The target is the bacterial ribonuclease VapC.

Target sequence: MPWLLDTNVLSELRRPRPDPRVIAFVSSCPLDELYVSTVVFAEIRFGIALVQDAALRADLNAWLENTIRPMFTGRVLDMTEDVMLRWRLLIEEGRKVGRTYSQPDLMIAATAHEHNLTLVTRNVRDFAELGLTLLNPWQ

Starting nanobody, numbered sequentially along the chain: QLQLVESGGGLVQAGGSMRLSCAASGTISKSNIGWHRQAPGKQRELVAKIGRDRTYYDDSVKGRFTISRDNTKNTVYLQMNSLKVEDTAVYYCAAYVLSEGFKVYWGQGTQVTVSS

In silico complex, binder last:
Amino acid sequence: MPWLLDTNVLSELRRPRPDPRVIAFVSSCPLDELYVSTVVFAEIRFGIALVQDAALRADLNAWLENTIRPMFTGRVLDMTEDVMLRWRLLIEEGRKVGRTYSQPDLMIAATAHEHNLTLVTRNVRDFAELGLTLLNPWQ
Amino acid sequence: QLQLVESGGGLVQAGGSMRLSCAASGTISKSNIGWHRQAPGKQRELVAKIGRDRTYYDDSVKGRFTISRDNTKNTVYLQMNSLKVEDTAVYYCAAYVLSEGFKVYWGQGTQVTVSS
Repeated sequence: MPWLLDTNVLSELRRPRPDPRVIAFVSSCPLDELYVSTVVFAEIRFGIALVQDAALRADLNAWLENTIRPMFTGRVLDMTEDVMLRWRLLIEEGRKVGRTYSQPDLMIAATAHEHNLTLVTRNVRDFAELGLTLLNPWQ
Repeated sequence: QLQLVESGGGLVQAGGSMRLSCAASGTISKSNIGWHRQAPGKQRELVAKIGRDRTYYDDSVKGRFTISRDNTKNTVYLQMNSLKVEDTAVYYCAAYVLSEGFKVYWGQGTQVTVSS
């Protein structure tokens, strides 16, 4: 079953002692079934750019370049025209029901929707009512 | 801790063939293993990957390169045919490990030089 990983899953797995439940989930998956969005990469790069400690910033860039990018080569999903249309439709659906979602969340949701992926995230409430299949590996 | 050692690089003329080997310190029979390369002044790029169910090849090497593994030797190979000057790079073996979080183990690299 193919999975789209939210930023918080990647962040957890970088920690010195990641939650064992998150480890167990990703370990149970074939690598070829794990996907990430370019939105997630952009969020990571933005977060790294804000780090003031040069040594830490270098460590995070090395993690991105030597671990994350090689891990997901061929499985990074772009904001294509079809994904962008889905994103725009999700904005309208949220407006009709009075729900406000963050734009990065809607872009990730649109990606999951168009590629028929289960979205893996700690924050399942942030994606409620978007017609997605969700999984919280923290439970 | 998994250790990877690349070998088989060297000098070869354009149009020639070469086989790279990546020997692992542990069992890799179902592991996710990739070959990456880095040419002078360029970023490291994935060339080929062998996983549980499928292989991957970069478009620049499709039809010329073949990745394979030998379970009896815990070794992954990259057979490189019809080599071009553009294939000149340091080639690195990588193991992608999920059981420790997201970890990638890298070898030290082996130089491949394709001369005209």

All structures and changes in binding are computed, not measured.

The first candidate carries K49Q and R54K in CDR2, where both original residues form salt bridges with target D32. The pair is evaluated for its effect on binding, and the prediction is neutral. Both bridges disappear, but binder N32 gains a hydrogen bond to D32, which may compensate. The starting design remains the parent sequence.

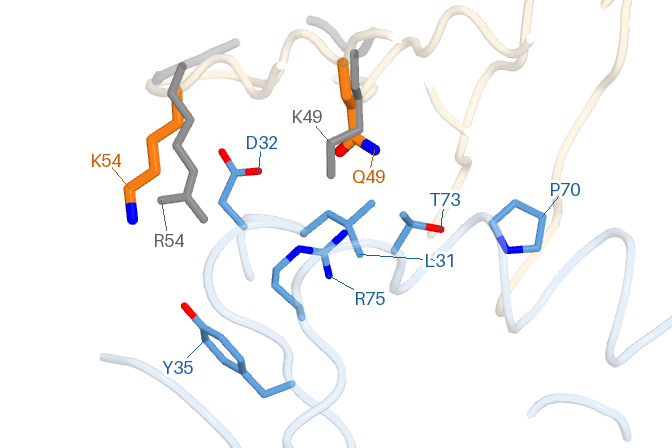
K49Q and R54K near target D32 and R75, with old side chains gray, new ones orange and target residues blue. In every panel, a dashed line is a polar contact in that particular model; only those that persist from model to model count as bonds in the text.

S99T and K103N alter CDR3 residues that graze the target, the first at I23 and S27, the second at T67 and M71. They yield a binder predicted to match the parent sequence, which is retained. Both new side chains stay peripheral, probably explaining the indifference.

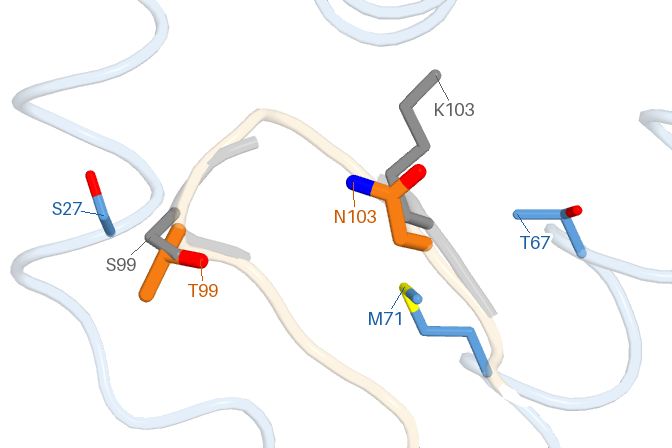
S99T and K103N beside target S27, T67 and M71.

S99D revisits position 99, while G101R replaces a glycine lying lightly against target L13 and I23. Together they greatly weaken predicted binding and are discarded. R101 meets target L13 and P18 and hydrogen-bonds to the backbone of R15 and P16. These added contacts do not explain the loss; the loop may need glycine's flexibility.

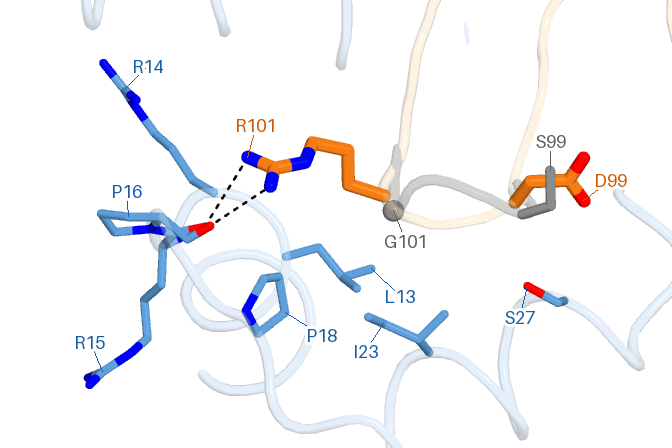
G101R and S99D with target L13, R15, P16, P18 and S27.

The next candidate combines R52E, F102V and V104S. R52 skims target P30, V104 rests on target T67, and F102 occupies a hydrophobic patch that includes target L10, L13, M71 and F72. The computed effect on binding is favorable, and this becomes the parent sequence. V102 contacts target L13, T67, I68 and M71, with a backbone-to-backbone hydrogen bond to L13. S104 hydrogen-bonds to target T67, and the E52 backbone to target D32. A smaller residue at 102 may let the main chain approach, although no substitution is tested alone.

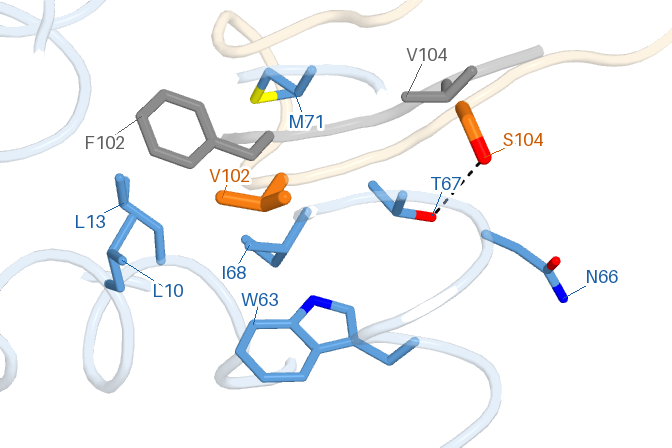
F102V and V104S against target L13, T67, I68 and M71.

G51A and G101D replace glycines near target D32 and L13, respectively, and S104I replaces the serine bonded to target T67. The result is a much looser binder in the model, so the parent sequence stands. I104 touches target T67 and P70 without that hydrogen bond, D101 finds no stable partner, and V102 loses its bond to target L13. Losing either the hydroxyl or a flexible glycine could be responsible.

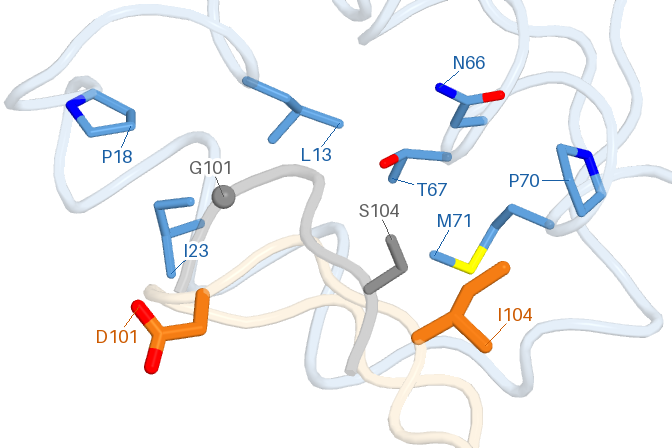
S104I and G101D with target L13, P18, T67 and P70.

D53R changes an aspartate whose backbone bonds to the similarly charged target D32, and V102L lengthens the valine beside target L13, I68 and M71. The pair strengthens predicted binding and is carried forward. R53 keeps the backbone bond and adds a salt bridge to target E33. L102 reaches target L10, R14 and W63, bonding to W63 through its own backbone. Better charge matching and fuller hydrophobic packing may both contribute.

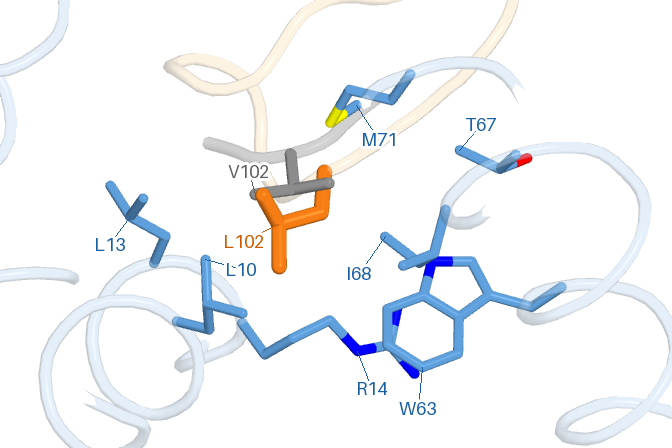
V102L among target L10, L13, W63, I68 and M71.

G51E, R54T and S99D follow. G51 and S99 make only glancing contacts, whereas R54 hydrogen-bonds to target D32 and Y35. The predicted effect is neutral, and none is kept. E51 forms a salt bridge with target R75 but sits near the negative D32, while T54 loses target Y35, so gains and losses may cancel. The tolerance of S99D here points to G101R as the earlier liability.

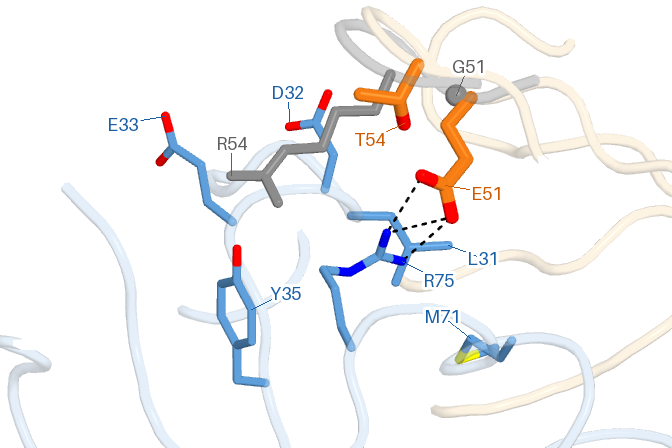
R54T and G51E near target D32, Y35 and R75.

N32I replaces a CDR1 asparagine that touches target L31 and hydrogen-bonds to target D32; E100G removes a CDR3 side chain with no lasting contact. They yield a binder predicted to be tighter, the new parent sequence. I32 lies against target L31, D32 and M71, and G100 brushes the target loop around P16. Isoleucine plausibly suits its nonpolar neighbors and glycine may relax CDR3, but their contributions cannot be separated.

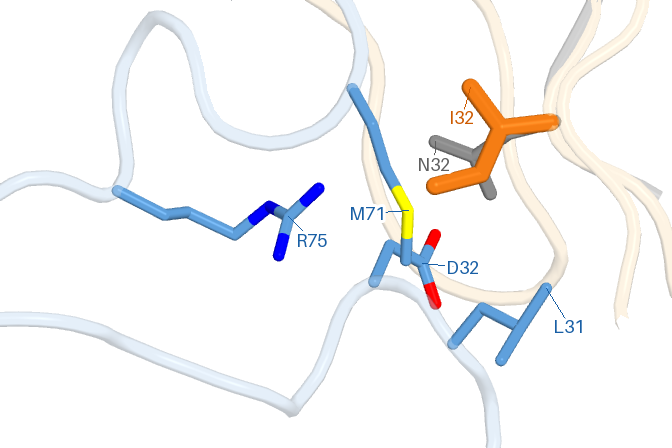
N32I beside target L31, D32 and M71.

R54H changes the arginine on target D32 and Y35, and L102I reshapes the leucine on target L13, I68 and M71. Predicted binding is essentially unchanged, and the parent sequence stays. H54 loses target Y35 and I102 loses target I68, yet both keep their own backbone hydrogen bonds, which may matter more.

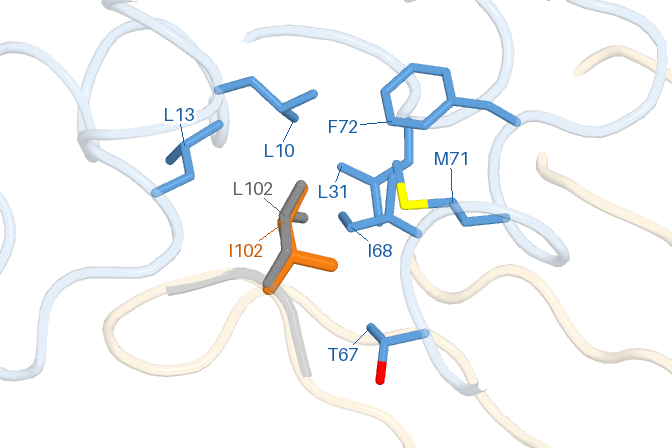
L102I among target L13, I68 and M71.

G51Y enlarges the glycine near target D32, while Y96S removes a CDR3 ring lying across target T67, P70 and M71. The prediction is strongly unfavorable, and both are rejected. The complex cannot be modelled reliably, so crowding at 51 and lost packing at 96 are only conjectures.

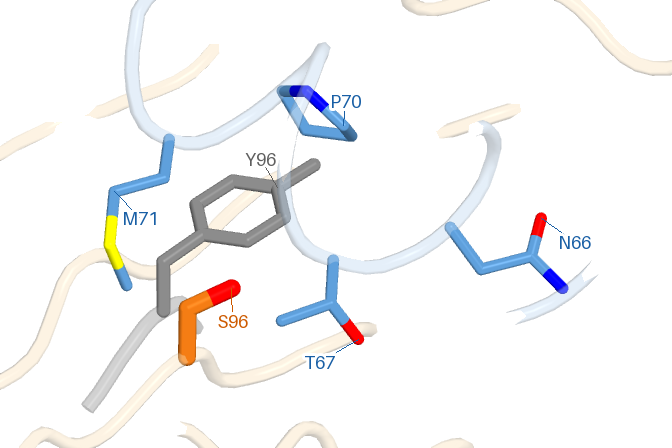
Y96S with target T67, P70 and M71.

Y96H puts a smaller ring at the same site, and L98I alters the leucine against target I23, V26 and S27. This candidate is expected to bind far more loosely and is dropped. H96 loses target T67, I98 trades target I23 for L31, and L102 loses its backbone bonds to target L13 and W63. Modest changes in shape apparently unsettle the wider loop.

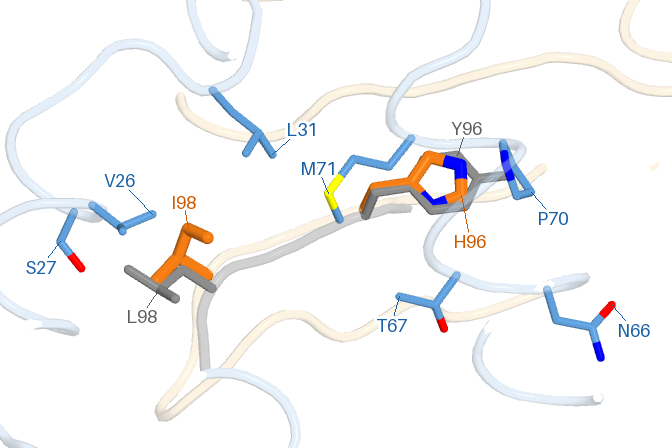
Y96H and L98I near target V26, L31, T67 and M71.

L98H, G101L and S104D change that leucine, the glycine near target P18, and the serine bonded to target N66 and T67. They sharply weaken modelled binding and are not adopted. L101 meets target P18 and I23, and D104 still bonds to target T67, but H98 has no persistent contact. Lost hydrophobic packing at 98 or a stiffer loop may outweigh the additions.

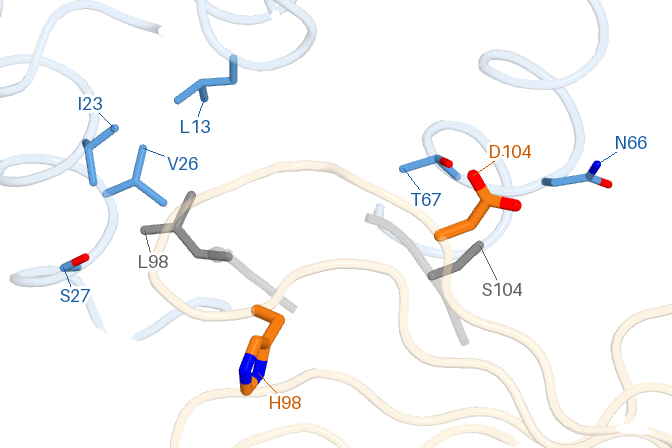
S104D and L98H with target I23, V26, N66 and T67.

T55I replaces a CDR2 residue with no regular partner, and K103T one that only grazes target T67. The computed verdict is neutral, leaving the parent sequence in place. Neither new residue engages further, consistent with positions outside the core of the interface.

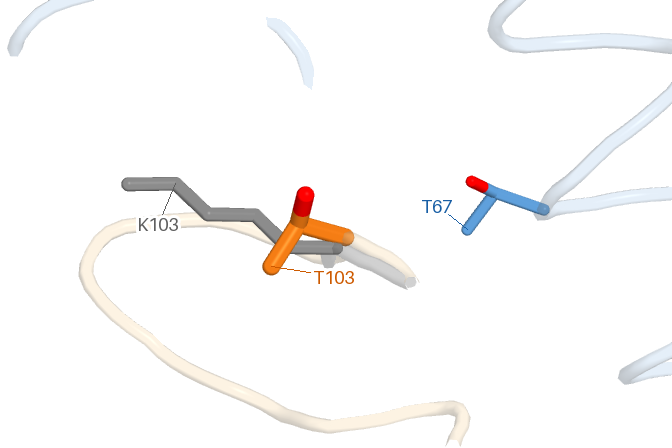
K103T beside target T67.

R53H, R54I and Y96W replace the arginines that engage target E33 and Y35 and the tyrosine over target P70. They yield a looser binder by prediction and are set aside. W96 adds hydrogen bonds to the target backbone at N66 and T67, but the E33 salt bridge and Y35 contacts vanish, as does the bond from L102 to target W63. Either the missing arginines or the bulkier ring could account for this.

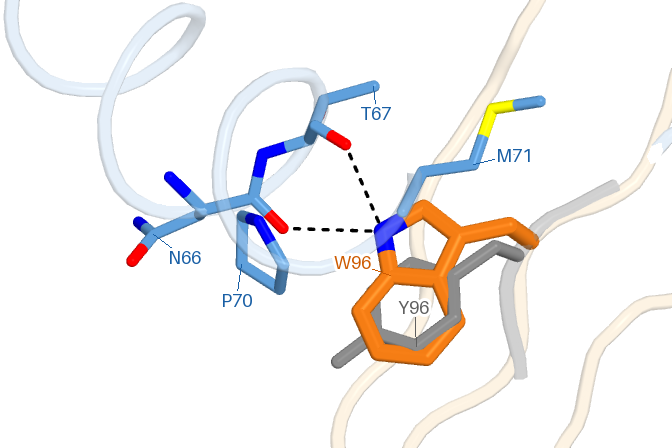
Y96W against target N66, T67, P70 and M71.

E52N changes a glutamate that touches target P30 and bonds through its backbone to target D32, and Y96N again replaces the tyrosine on the target helix. Predicted binding weakens greatly, and neither is kept. No dependable binding geometry emerges, though the recurrence of position 96 among the losses suggests that tyrosine matters.

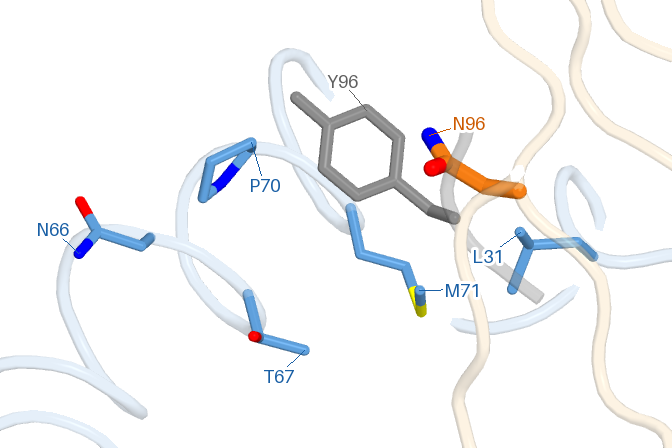
Y96N with target T67, P70 and M71.

I32Y enlarges the isoleucine against target L31, D32 and M71, and S104K replaces the serine bonded to target N66 and T67. The predicted effect is strongly unfavorable, so the parent sequence is kept. There is no trustworthy model of the contacts, but either side chain may be too large for its site.

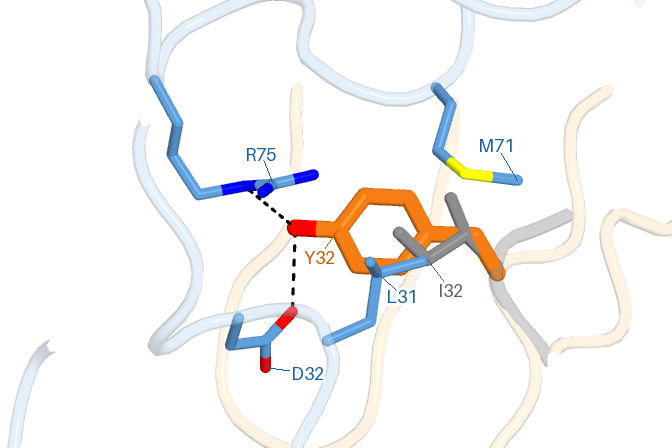
I32Y with target L31, D32, M71 and R75.

The best design carries N32I, R52E, D53R, E100G, F102L and V104S, and is predicted to bind far better than the start, with a confidently modelled interface.

Final sequence: QLQLVESGGGLVQAGGSMRLSCAASGTISKSIIGWHRQAPGKQRELVAKIGERRTYYDDSVKGRFTISRDNTKNTVYLQMNSLKVEDTAVYYCAAYVLSGGLKSYWGQGTQVTVSS

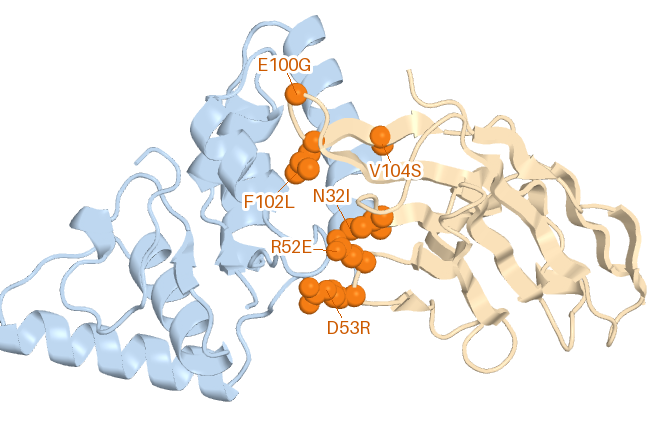
The final complex, with the target pale blue, the binder pale orange and side chains that differ from the start as orange spheres.

Against VapC, the predictions favor a binder that covers the target helices with closely fitting, largely nonpolar side chains: isoleucine at 32, tyrosine at 96, leucine at 98, and leucine or isoleucine at 102, whose backbone bonds to target L13 and W63. A small hydroxyl at 104 suits target N66 and T67. In CDR2, the backbone of positions 52 to 54 holds target D32, and arginine at 53 complements target E33.

Binder positions 55, 99 and 103 tolerate the substitutions tried. The predictions disfavor candidates that replace Y96 or L98, give G101 a side chain, or enlarge I32 or S104, although each of these preferences is inferred from substitutions made in combination.